The starting design was a 122-residue nanobody directed at the putative mRNA interferase YoeB from Bacteroidota, and it lay across a mostly helical face of that protein.

Target sequence: MGKYSVELVGTSKEDLQKIHKSGNKAIIKKIEALFLELSEHPQTGTGKPERLKNLPDMWSRRLDKKNRLLYTISEDLVVVYVVSLQGHYDDK

Starting nanobody: QVQLQESGGGLVQAGGSLRLSCAAAGRSLSNYSMGWFRQAPGKEREFVGTMWSVGDFTYYADSVKGRFIISRDNAKNTVYLQMNSLKPEDTAVYYCAAELITFDPDVDEYYWGQGTQVTVSS

The two are predicted to dock like this:
Amino acid sequence: MGKYSVELVGTSKEDLQKIHKSGNKAIIKKIEALFLELSEHPQTGTGKPERLKNLPDMWSRRLDKKNRLLYTISEDLVVVYVVSLQGHYDDK
Amino acid sequence: QVQLQESGGGLVQAGGSLRLSCAAAGRSLSNYSMGWFRQAPGKEREFVGTMWSVGDFTYYADSVKGRFIISRDNAKNTVYLQMNSLKPEDTAVYYCAAELITFDPDVDEYYWGQGTQVTVSS
């Protein structure tokens, strides 16, 4: 529906498979809603979108206290690349 | 409101293939999480697989993984279930379902189709 296609890259596909297998419907619903939002306006919206200073061109959205979604935006290709969906930052 | 109608069921030999369709009327499926379920006689309805509207993400039950493929055609407002290498154990009524994609926890919107029978003979 939105302007941007959304593509799963890096670990994100495996991450999403694990999350769906866990059966946590609340976070699954949040992630799917966020994908729709990213396809429409990737720089604004839910989960405090912000660019990471230590990972150039990387954006972050908060899913909850422990979980973040990391992505990049290609304006040239009109694509959002979802890179990671785990709480790797909180685990370390 | 969303109205869902499954079609494409029938009788097929083991090892064969069928493609089920789920056509939607009323609203675009782009805002809905789509899933396939099935129910064999005397058993509880079981999850078959899902396809997200954005990101081409799919997830399948272990029993069908590698044999069933979900796809969608947004222009036709239709979701498909391609079933390959069918087994007698796949015999069931197949249902499609649509769940509204929303951040709002107070909104809970589900729609179910009427079902289509798939019978796999040995």
């Amino acid at each position: 529906m939105g302007k941007y296609s959304v593509e799963l890259v890096g670990t994100s596909k495996e991450d999403l498979q694990k999350i769906h297998k866990s059966g946590n419907k609340a976070i699954i619903k949040k992630i799917e809603a966020l994908f729709l939002e990213l396809s429409e306006h990737p720089q604004t919206g839910t989960g405090k979108p912000e660019r990471l200073k230590n990972l150039p061109d990387m954006w972050s959205r908060r899913l909850d206290k422990k979980n973040r979604l990391l992505y990049t935006i290609s304006e040239d290709l009109v694509v959002v690349y979802v890179v990671s969906l785990q709480g790797h930052y909180d685990d370390k | 409101q969303v109205q869902l109608q499954e079609s494409g069921g029938g009788l097929v030999q083991a090892g064969g293939s069928l493609r089920l369709s789920c056509a939607a009327a009323g609203r675009s499926l782009s805002n809905y999480s789509m899933g396939w379920f099935r129910q064999a006689p005397g058993k509880e309805r079981e999850f078959v697989g899902t396809m997200w509207s954005v990101g081409d993400f799919t997830y399948y039950a272990d029993s069908v993984k590698g044999r069933f493929i979900i796809s969608r055609d947004n222009a036709k407002n239709t979701v498909y279930l391609q079933m390959n290498s069918l087994k007698p154990e796949d015999t069931a009524v197949y249902y499609c379902a649509a769940e509204l994609i929303t951040f709002d926890p107070d909104v809970d919107e589900y729609y179910w189709g009427q079902g289509t029978q798939v019978t796999v003979s040995s």

Residues are numbered sequentially along each chain, not by an antibody scheme. The binder's CDR2 supplied Trp52, Val54, Phe57 and Tyr59, which covered a largely hydrophobic surface running from the target's Val6 and Phe35 to its His20. CDR3 lay along the helix bearing the target's Lys29 and Ala33, while CDR1 reached Met1 and Glu32.

Nothing was tested at the bench: all structures and effects on binding are a model's predictions. Each mutant was compared with its parent, the best design up to that point.

## Mutant 1: G55T/F103A

The binder's Gly55 only grazed the target's Val6, Leu8 and Phe35, while Phe103 rested against Ala33, Leu34, Glu37 and Thr46. Replacing both was predicted to be advantageous, and this mutant became the parent. Thr55 hydrogen-bonded to the backbone of Val6 and leaned on Phe35, whereas Ala103 merely brushed Ala33. Filling the space beside the target's strand may have outweighed the lost aromatic contacts.

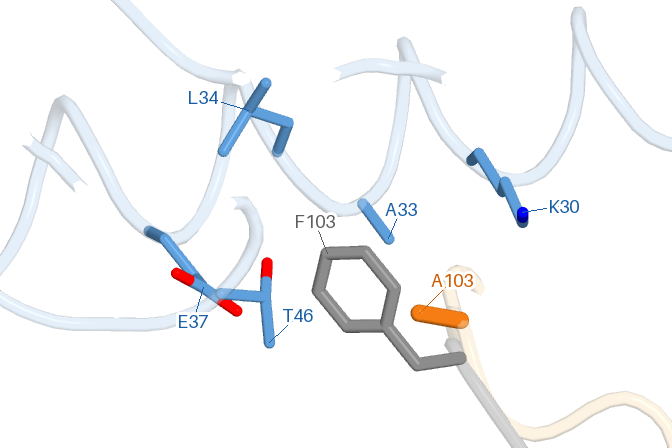
F103A beside the target's Ala33, Leu34, Glu37 and Thr46, with the old side chain gray, the new one orange and target residues blue. In every panel, a dashed line is a polar contact in that particular model; the description keeps to bonds found in a majority of the models.

## Mutant 2: T55Q/V107D

Thr55 held the target's Val6 backbone and Phe35, and Val107 in CDR3 skimmed Lys29. The result was a large predicted loss. Gln55 lay against Leu8 and Phe35 without the backbone hydrogen bond, and Asp107 found no lasting partner. A long polar side chain probably suited this hydrophobic spot poorly, and a new salt bridge from the binder's Asp108 to Lys29 did not compensate.

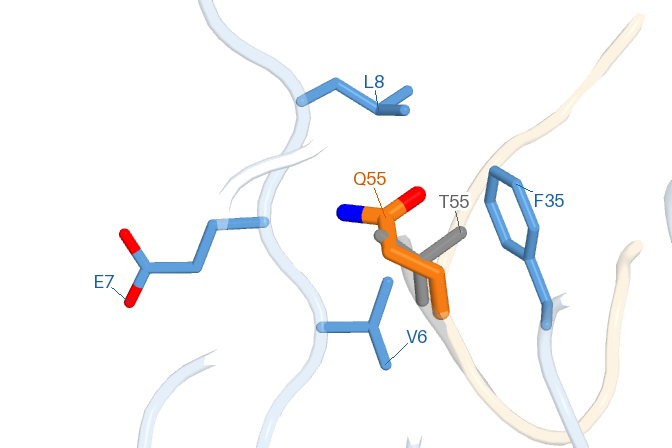
T55Q with the target's Val6, Leu8 and Phe35.

## Mutant 3: S33Y/W52F/Y59W/I101L

Ser33 hydrogen-bonded to the target's Glu32, and Trp52 covered Leu16, Ile31, Glu32 and Phe35. Tyr59 lay on His20 and Lys21, and Ile101 on Glu32, Ala33 and Leu36. Predicted affinity fell sharply, and the model could not place the binder reliably. Reshaping so much around Glu32 may have spoiled the fit.

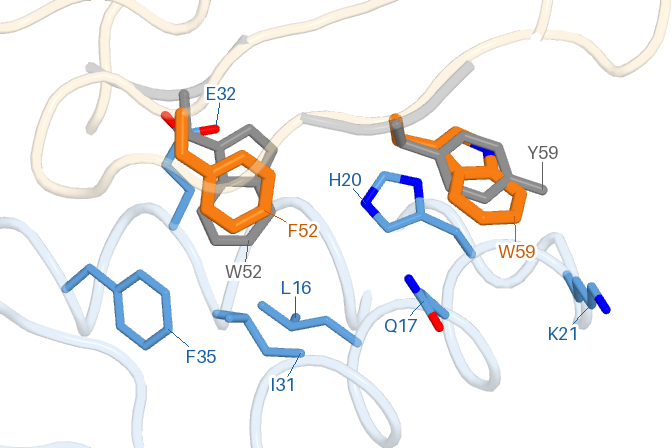
W52F and Y59W with the target's Leu16, His20, Lys21, Glu32 and Phe35.

## Mutant 4: T55V/I101N

Thr55 bonded to the target's Val6 backbone, and Ile101 sat against Glu32, Ala33 and Leu36. The pair was predicted to be tolerated, and the parent was kept. Val55 nestled against Val6, Leu8 and Phe35, while Asn101 hydrogen-bonded to the backbone of Glu32 and Ala33. Valine shares threonine's branched shape, which may have mattered more here than the hydroxyl.

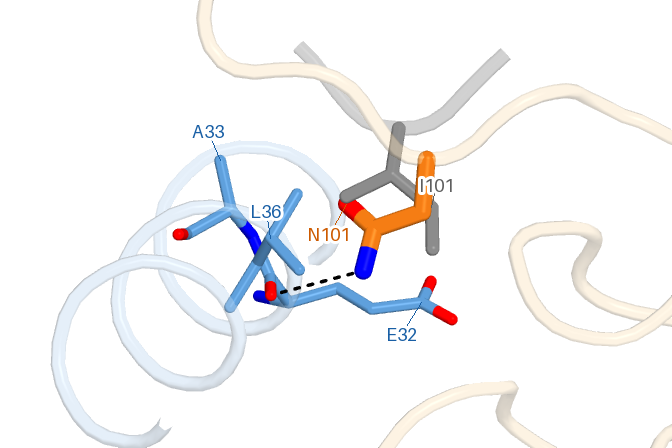
I101N with the target's Glu32, Ala33 and Leu36.

## Mutant 5: Y59K/D104S

Tyr59 rested on the target's His20 and Lys21, and Asp104 lightly touched Lys29. These mutations were predicted to be severely damaging, leaving no dependable binding geometry. Both made the binder more positive near target lysines, and one removed an aromatic ring; either effect could have been responsible.

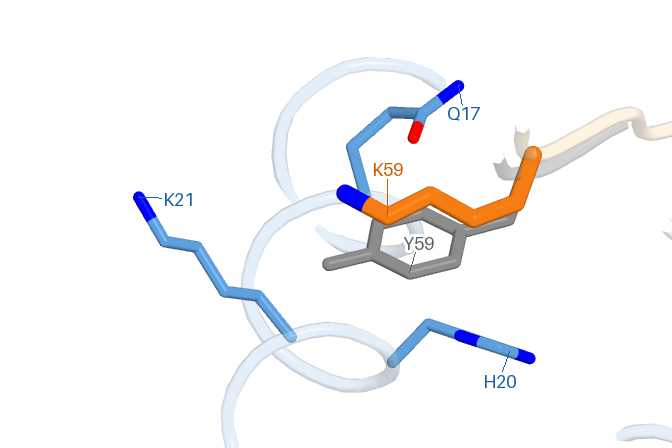
Y59K with the target's Gln17, His20 and Lys21.

## Mutant 6: N31R/W52S

Asn31 in CDR1 made only glancing contact with the target's Met1 and Leu36, whereas Trp52 spread over Leu16, Ile31, Glu32 and Phe35. This combination was predicted to boost binding and became the parent. Arg31 formed a salt bridge with Glu40, and Ser52 hydrogen-bonded to Glu32 as the binder's Ser33 let go of it. Thr55 traded its backbone bond for nonpolar contact with Val6, and Phe57 reached Lys13. Polar partners for the glutamates plausibly repaid the loss of tryptophan, though neither mutation was tried alone.

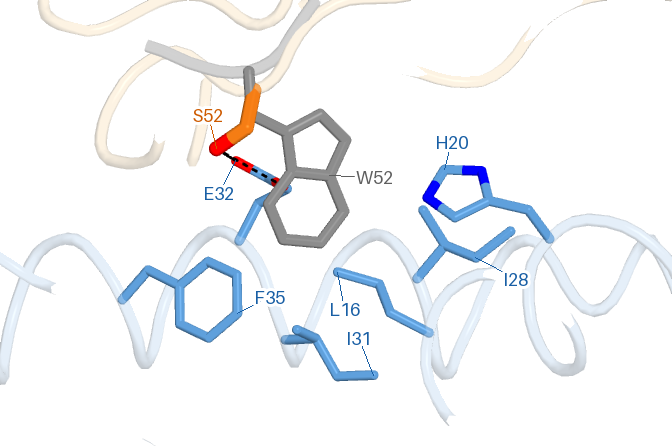
W52S with the target's Leu16, Ile31, Glu32 and Phe35.

## Mutant 7: R31Y/Y59N

Arg31 paired with the target's Glu40, and Tyr59 covered His20 and Lys21. Predicted affinity dropped steeply, and the binder's position became uncertain. Tyrosine cannot form a salt bridge and asparagine offers little flat surface, so both ends of the interface were probably weakened.

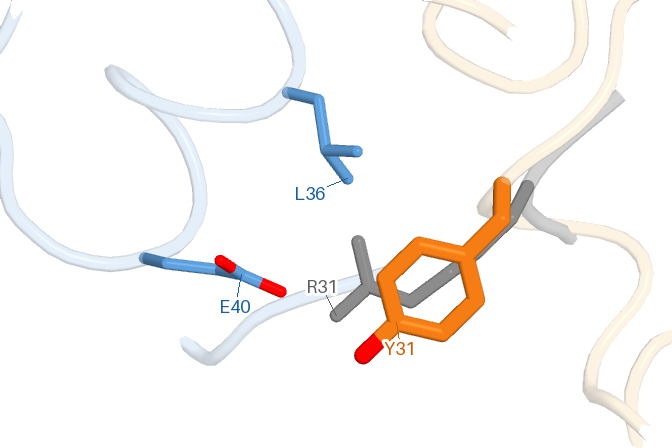
R31Y with the target's Leu36 and Glu40.

## Mutant 8: R31N/T55S/F57Y/A103F

Arg31 bound the target's Glu40, Thr55 met Val6, Leu8 and Phe35, and Ala103 brushed Ala33 and Thr46. Phe57 sat among Leu8, Lys13, Leu16, Gln17 and His20. A large predicted loss followed, with no trustworthy placement. Asn31 and Phe103 had both worked in the starting model, so suspicion also fell on the methyl removed at 55 and the hydroxyl added at 57, each in largely nonpolar surroundings.

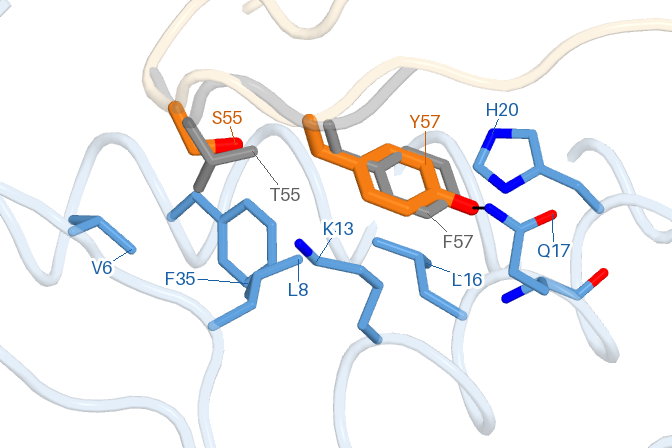
F57Y and T55S with the target's Val6, Leu8, Leu16, His20 and Phe35.

## Mutant 9: R31A/S52K/T102I/V107W

Arg31 and Ser52 engaged the target's Glu40 and Glu32, respectively. Thr102 grazed Lys29 and Ala33, and Val107 made a backbone hydrogen bond with Lys29. The set was predicted to diminish binding greatly, and no reliable complex emerged. Alanine could not keep the salt bridge, and any advantage from lysine near Glu32 was evidently not enough.

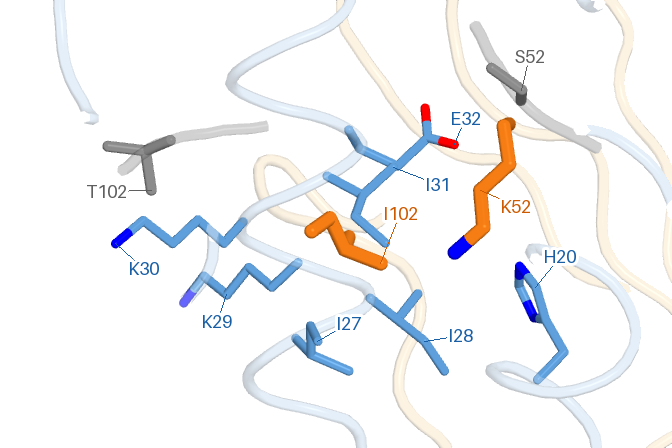
T102I and S52K laid onto the parent's pose, with the target's Ile28, Lys29 and Glu32.

## Mutant 10: T55N/F57M

Thr55 and Phe57 together covered the target surface from Val6 and Phe35 across Leu8 to Leu16 and His20. Changing them was predicted to be highly damaging, and the model did not settle on a pose. Polar asparagine and flexible methionine probably could not reproduce the firm nonpolar shape of a branched side chain beside a ring.

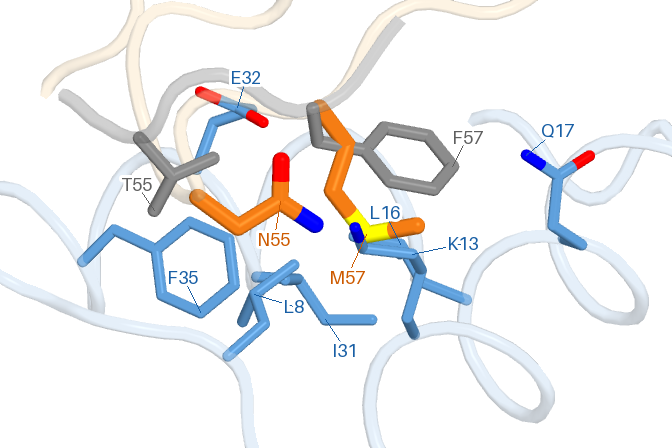
F57M and T55N superimposed on the parent's pose, with the target's Leu8, Leu16, Gln17 and Phe35.

## Mutant 11: S33N/S52I

Ser33 lay just within reach of the target's Glu32, to which Ser52 hydrogen-bonded. Predicted affinity fell substantially. Asn33 took over the hydrogen bond and Ile52 pressed against Glu32 and Phe35, but the binder's Glu99 now sat close to Glu32, and Phe57 lost Lys13. Repulsion between the glutamates may have outweighed the added contacts.

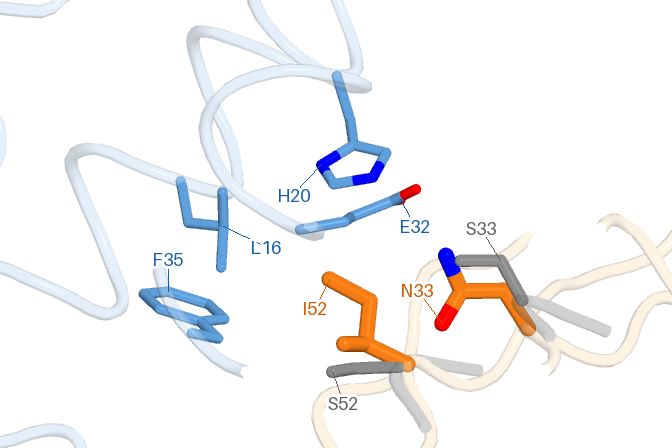
S52I and S33N with the target's Leu16, Glu32 and Phe35.

## Mutant 12: T58S/Y59W/T102E/D108N

Thr58 made a backbone hydrogen bond with the target's Gln17, and Tyr59 lay on His20 and Lys21. Thr102 and Asp108 both skimmed Lys29, the former also Ala33. Predicted binding was essentially unchanged, so the parent stayed. Ser58 lost steady contact and Glu102 remained peripheral, but Trp59 covered Gln17, His20 and Lys21, and Asn108 hydrogen-bonded to Lys29. Position 59 apparently accepted another large ring, making Y59W an unlikely sole cause of the loss in mutant 3.

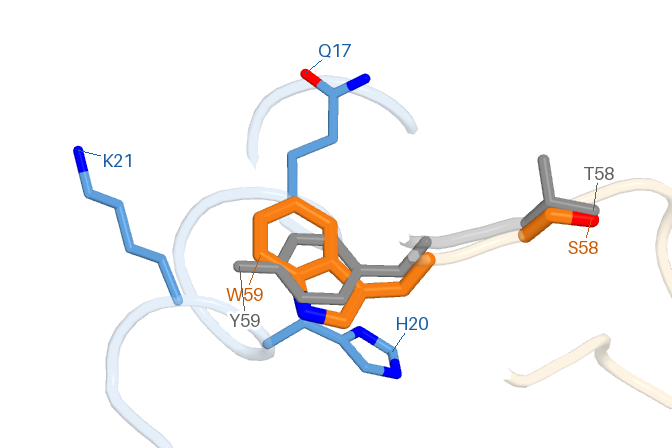
Y59W and T58S with the target's Gln17, His20 and Lys21.

## Mutant 13: D56G/D106N/D108N/Y110V

Asp56, Asp106 and Tyr110 had no persistent contact with the target, and Asp108 only brushed its Lys29. The outcome was a predicted gain, and this mutant became the parent. Asn108 hydrogen-bonded to Lys29, while the other new residues stayed clear of the target. That bond had also appeared in mutant 12 without a net benefit, so contacts alone did not explain the gain. Reduced negative charge or altered loop shape may have contributed.

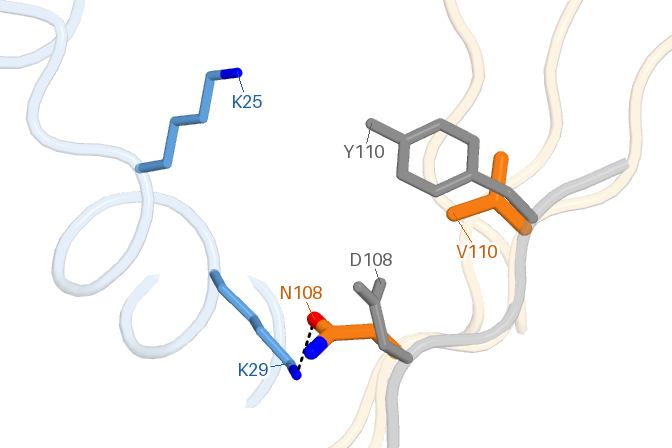
D108N and Y110V with the target's Lys25 and Lys29.

## Mutant 14: R31W/S33N/S52D/Y59S

Arg31 lay along the target's Leu36 and paired with Glu40. Ser52 bonded to Glu32, with Ser33 nearby, and Tyr59 covered Gln17, His20 and Lys21. These changes were predicted to diminish binding severely, leaving the complex ill defined. Aspartate would probably repel Glu32, and both the salt bridge and the ring at 59 were given up.

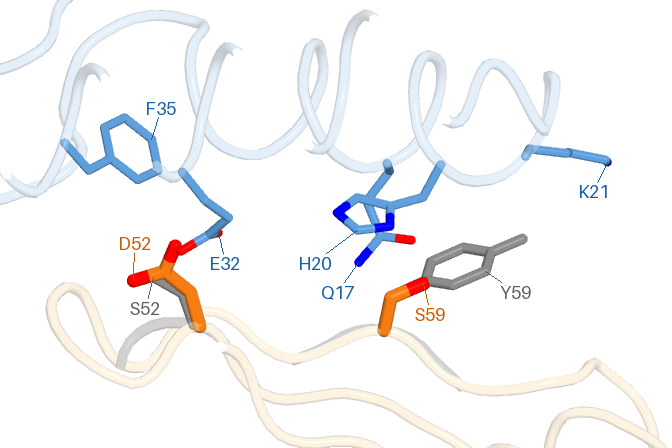
Y59S and S52D laid onto the parent's pose, with the target's His20, Lys21 and Glu32.

## Mutant 15: R31L/S53I/F57K/V107T

Arg31 engaged the target's Leu36 and Glu40, Ser53 grazed Met1 and Glu32, Phe57 filled the space between Leu8 and His20, and the backbone of Val107 bonded to Lys29. The predicted loss was large, and no credible pose was found. Among several possible causes, Lys57 would have put a positive charge against the target's leucines and near its Lys13.

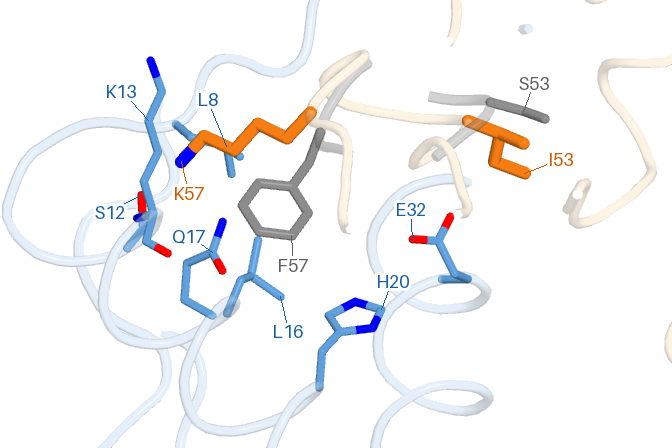
F57K and S53I overlaid on the parent's pose, with the target's Leu8, Lys13, Leu16 and Glu32.

## Mutant 16: V54M/Y59L/P105D/V107Q

Val54 fitted among the target's Met1, Val6, Phe35 and Leu36, and Tyr59 lay over Gln17, His20 and Lys21. Pro105 skimmed Lys29, which the backbone of Val107 also bound. Predicted affinity fell a long way, and the binder could not be positioned with confidence. Met54 and Leu59 were still hydrophobic, so shape may have mattered, as may the loss of proline's rigidity in CDR3.

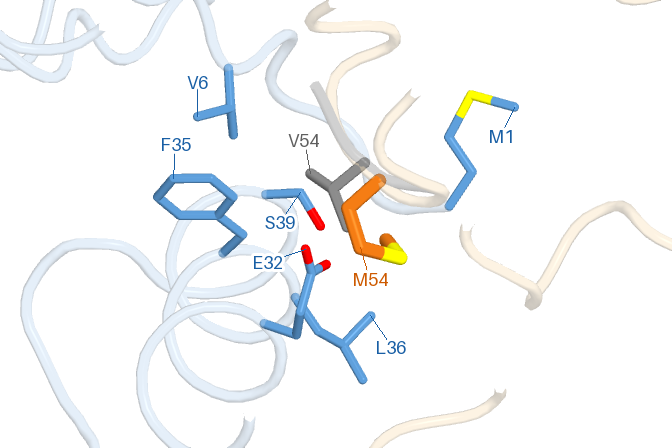
V54M with the target's Met1, Val6, Phe35 and Leu36.

## Mutant 17: S33Y/Y59E

Ser33 lightly touched the target's Glu32, and Tyr59 spanned Gln17, His20 and Lys21. The pair was predicted to be strongly damaging. Tyr33 leaned on Glu32, while Glu59 kept only His20 and made no salt bridge with Lys21. Broad ring contact seemed more useful here than opposite charge, although Tyr33, also present in mutant 3, could have shared the blame.

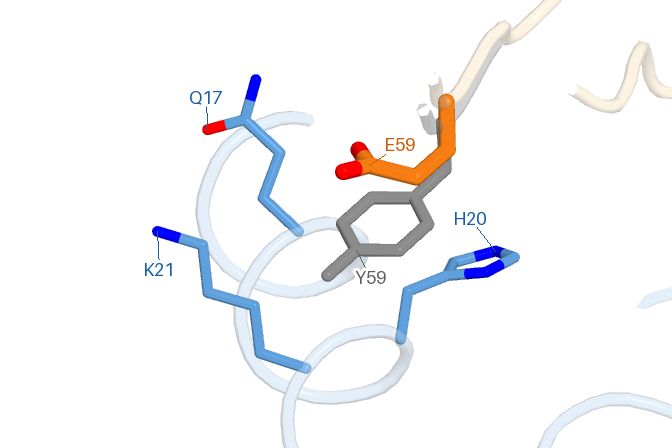
Y59E with the target's Gln17, His20 and Lys21.

## Mutant 18: V54I/F57N

Val54 sat against the target's Met1, Val6, Phe35 and Leu36, and Phe57 against Leu8, Lys13, Leu16, Gln17 and His20. Here the model gave a large predicted loss and no dependable arrangement. Exchanging the ring for a small amide was the likelier cause, since isoleucine adds only one carbon to valine.

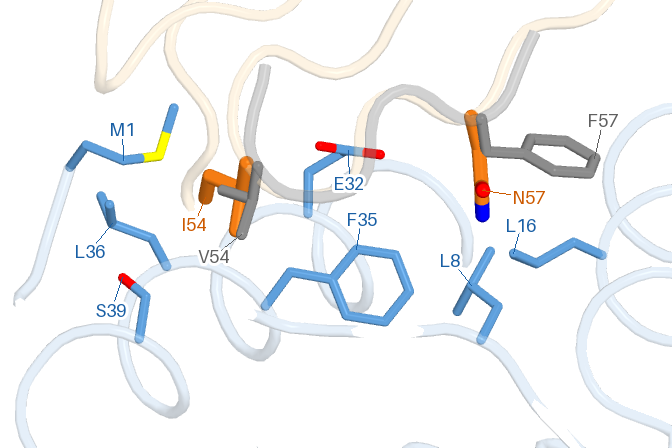
F57N and V54I laid onto the parent's pose, with the target's Leu8, Leu16, Phe35 and Leu36.

## Mutant 19: S52R/A103T

Ser52 hydrogen-bonded to the target's Glu32, and Ala103 rested on Thr46. The mutations were predicted to diminish binding greatly, and the pose became unreliable. As with lysine in mutant 9, a positive charge near Glu32 brought no net benefit. A long charged side chain may have suited the hydrophobic surroundings that once held tryptophan poorly.

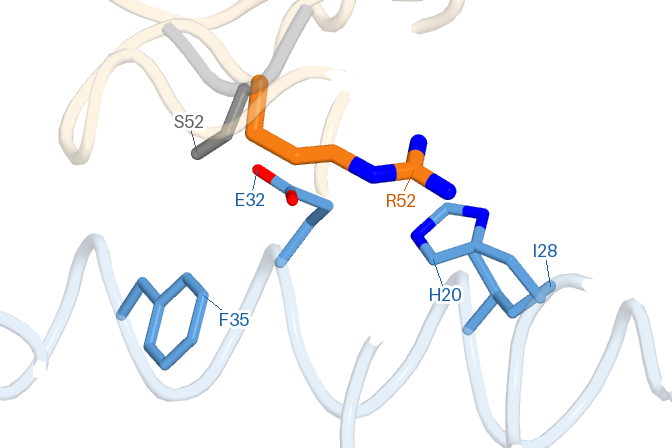
S52R superimposed on the parent's pose, with the target's His20, Ile28, Glu32 and Phe35.

## What the target wants from a binder

The best design was mutant 13, which carried N31R/W52S/G55T/D56G/F103A/D106N/D108N/Y110V. It was predicted to bind far better than the starting nanobody, with a confidently modelled interface.

Final nanobody: QVQLQESGGGLVQAGGSLRLSCAAAGRSLSRYSMGWFRQAPGKEREFVGTMSSVTGFTYYADSVKGRFIISRDNAKNTVYLQMNSLKPEDTAVYYCAAELITADPNVNEVYWGQGTQVTVSS

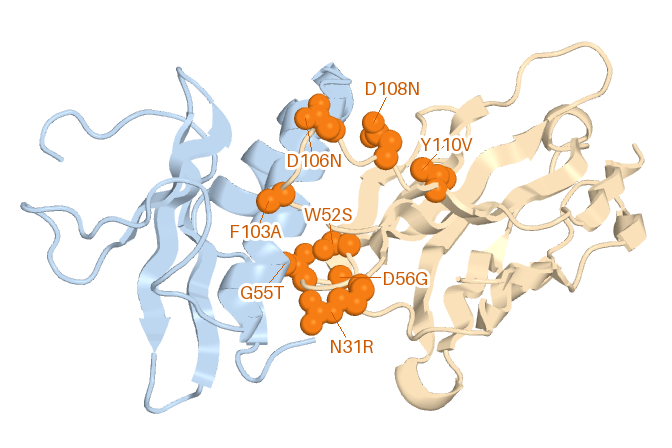
The final complex, with the target pale blue, the binder pale orange and side chains that differ from the start as orange spheres.

The predictions favored a closely fitted CDR2 over the target's hydrophobic surface. This meant valine at binder position 54, a small branched threonine or valine at 55 against Val6, Leu8 and Phe35, and phenylalanine at 57 between Leu8, Leu16 and His20. Position 59 called for a large aromatic, tyrosine or tryptophan, over Gln17, His20 and Lys21.

Around this core, they favored Arg31 for the target's Glu40, a small neutral Ser52 for Glu32, and Asn108 with the CDR3 backbone for Lys29. Position 101 accepted isoleucine or asparagine, and alanine sufficed at 103.

The predictions argued against replacing Phe57 or Arg31, removing the ring at 59, enlarging Ser33, putting a charge at 52, or placing an amide at 55. Because mutations always came in groups, these preferences remain inferences rather than isolated effects.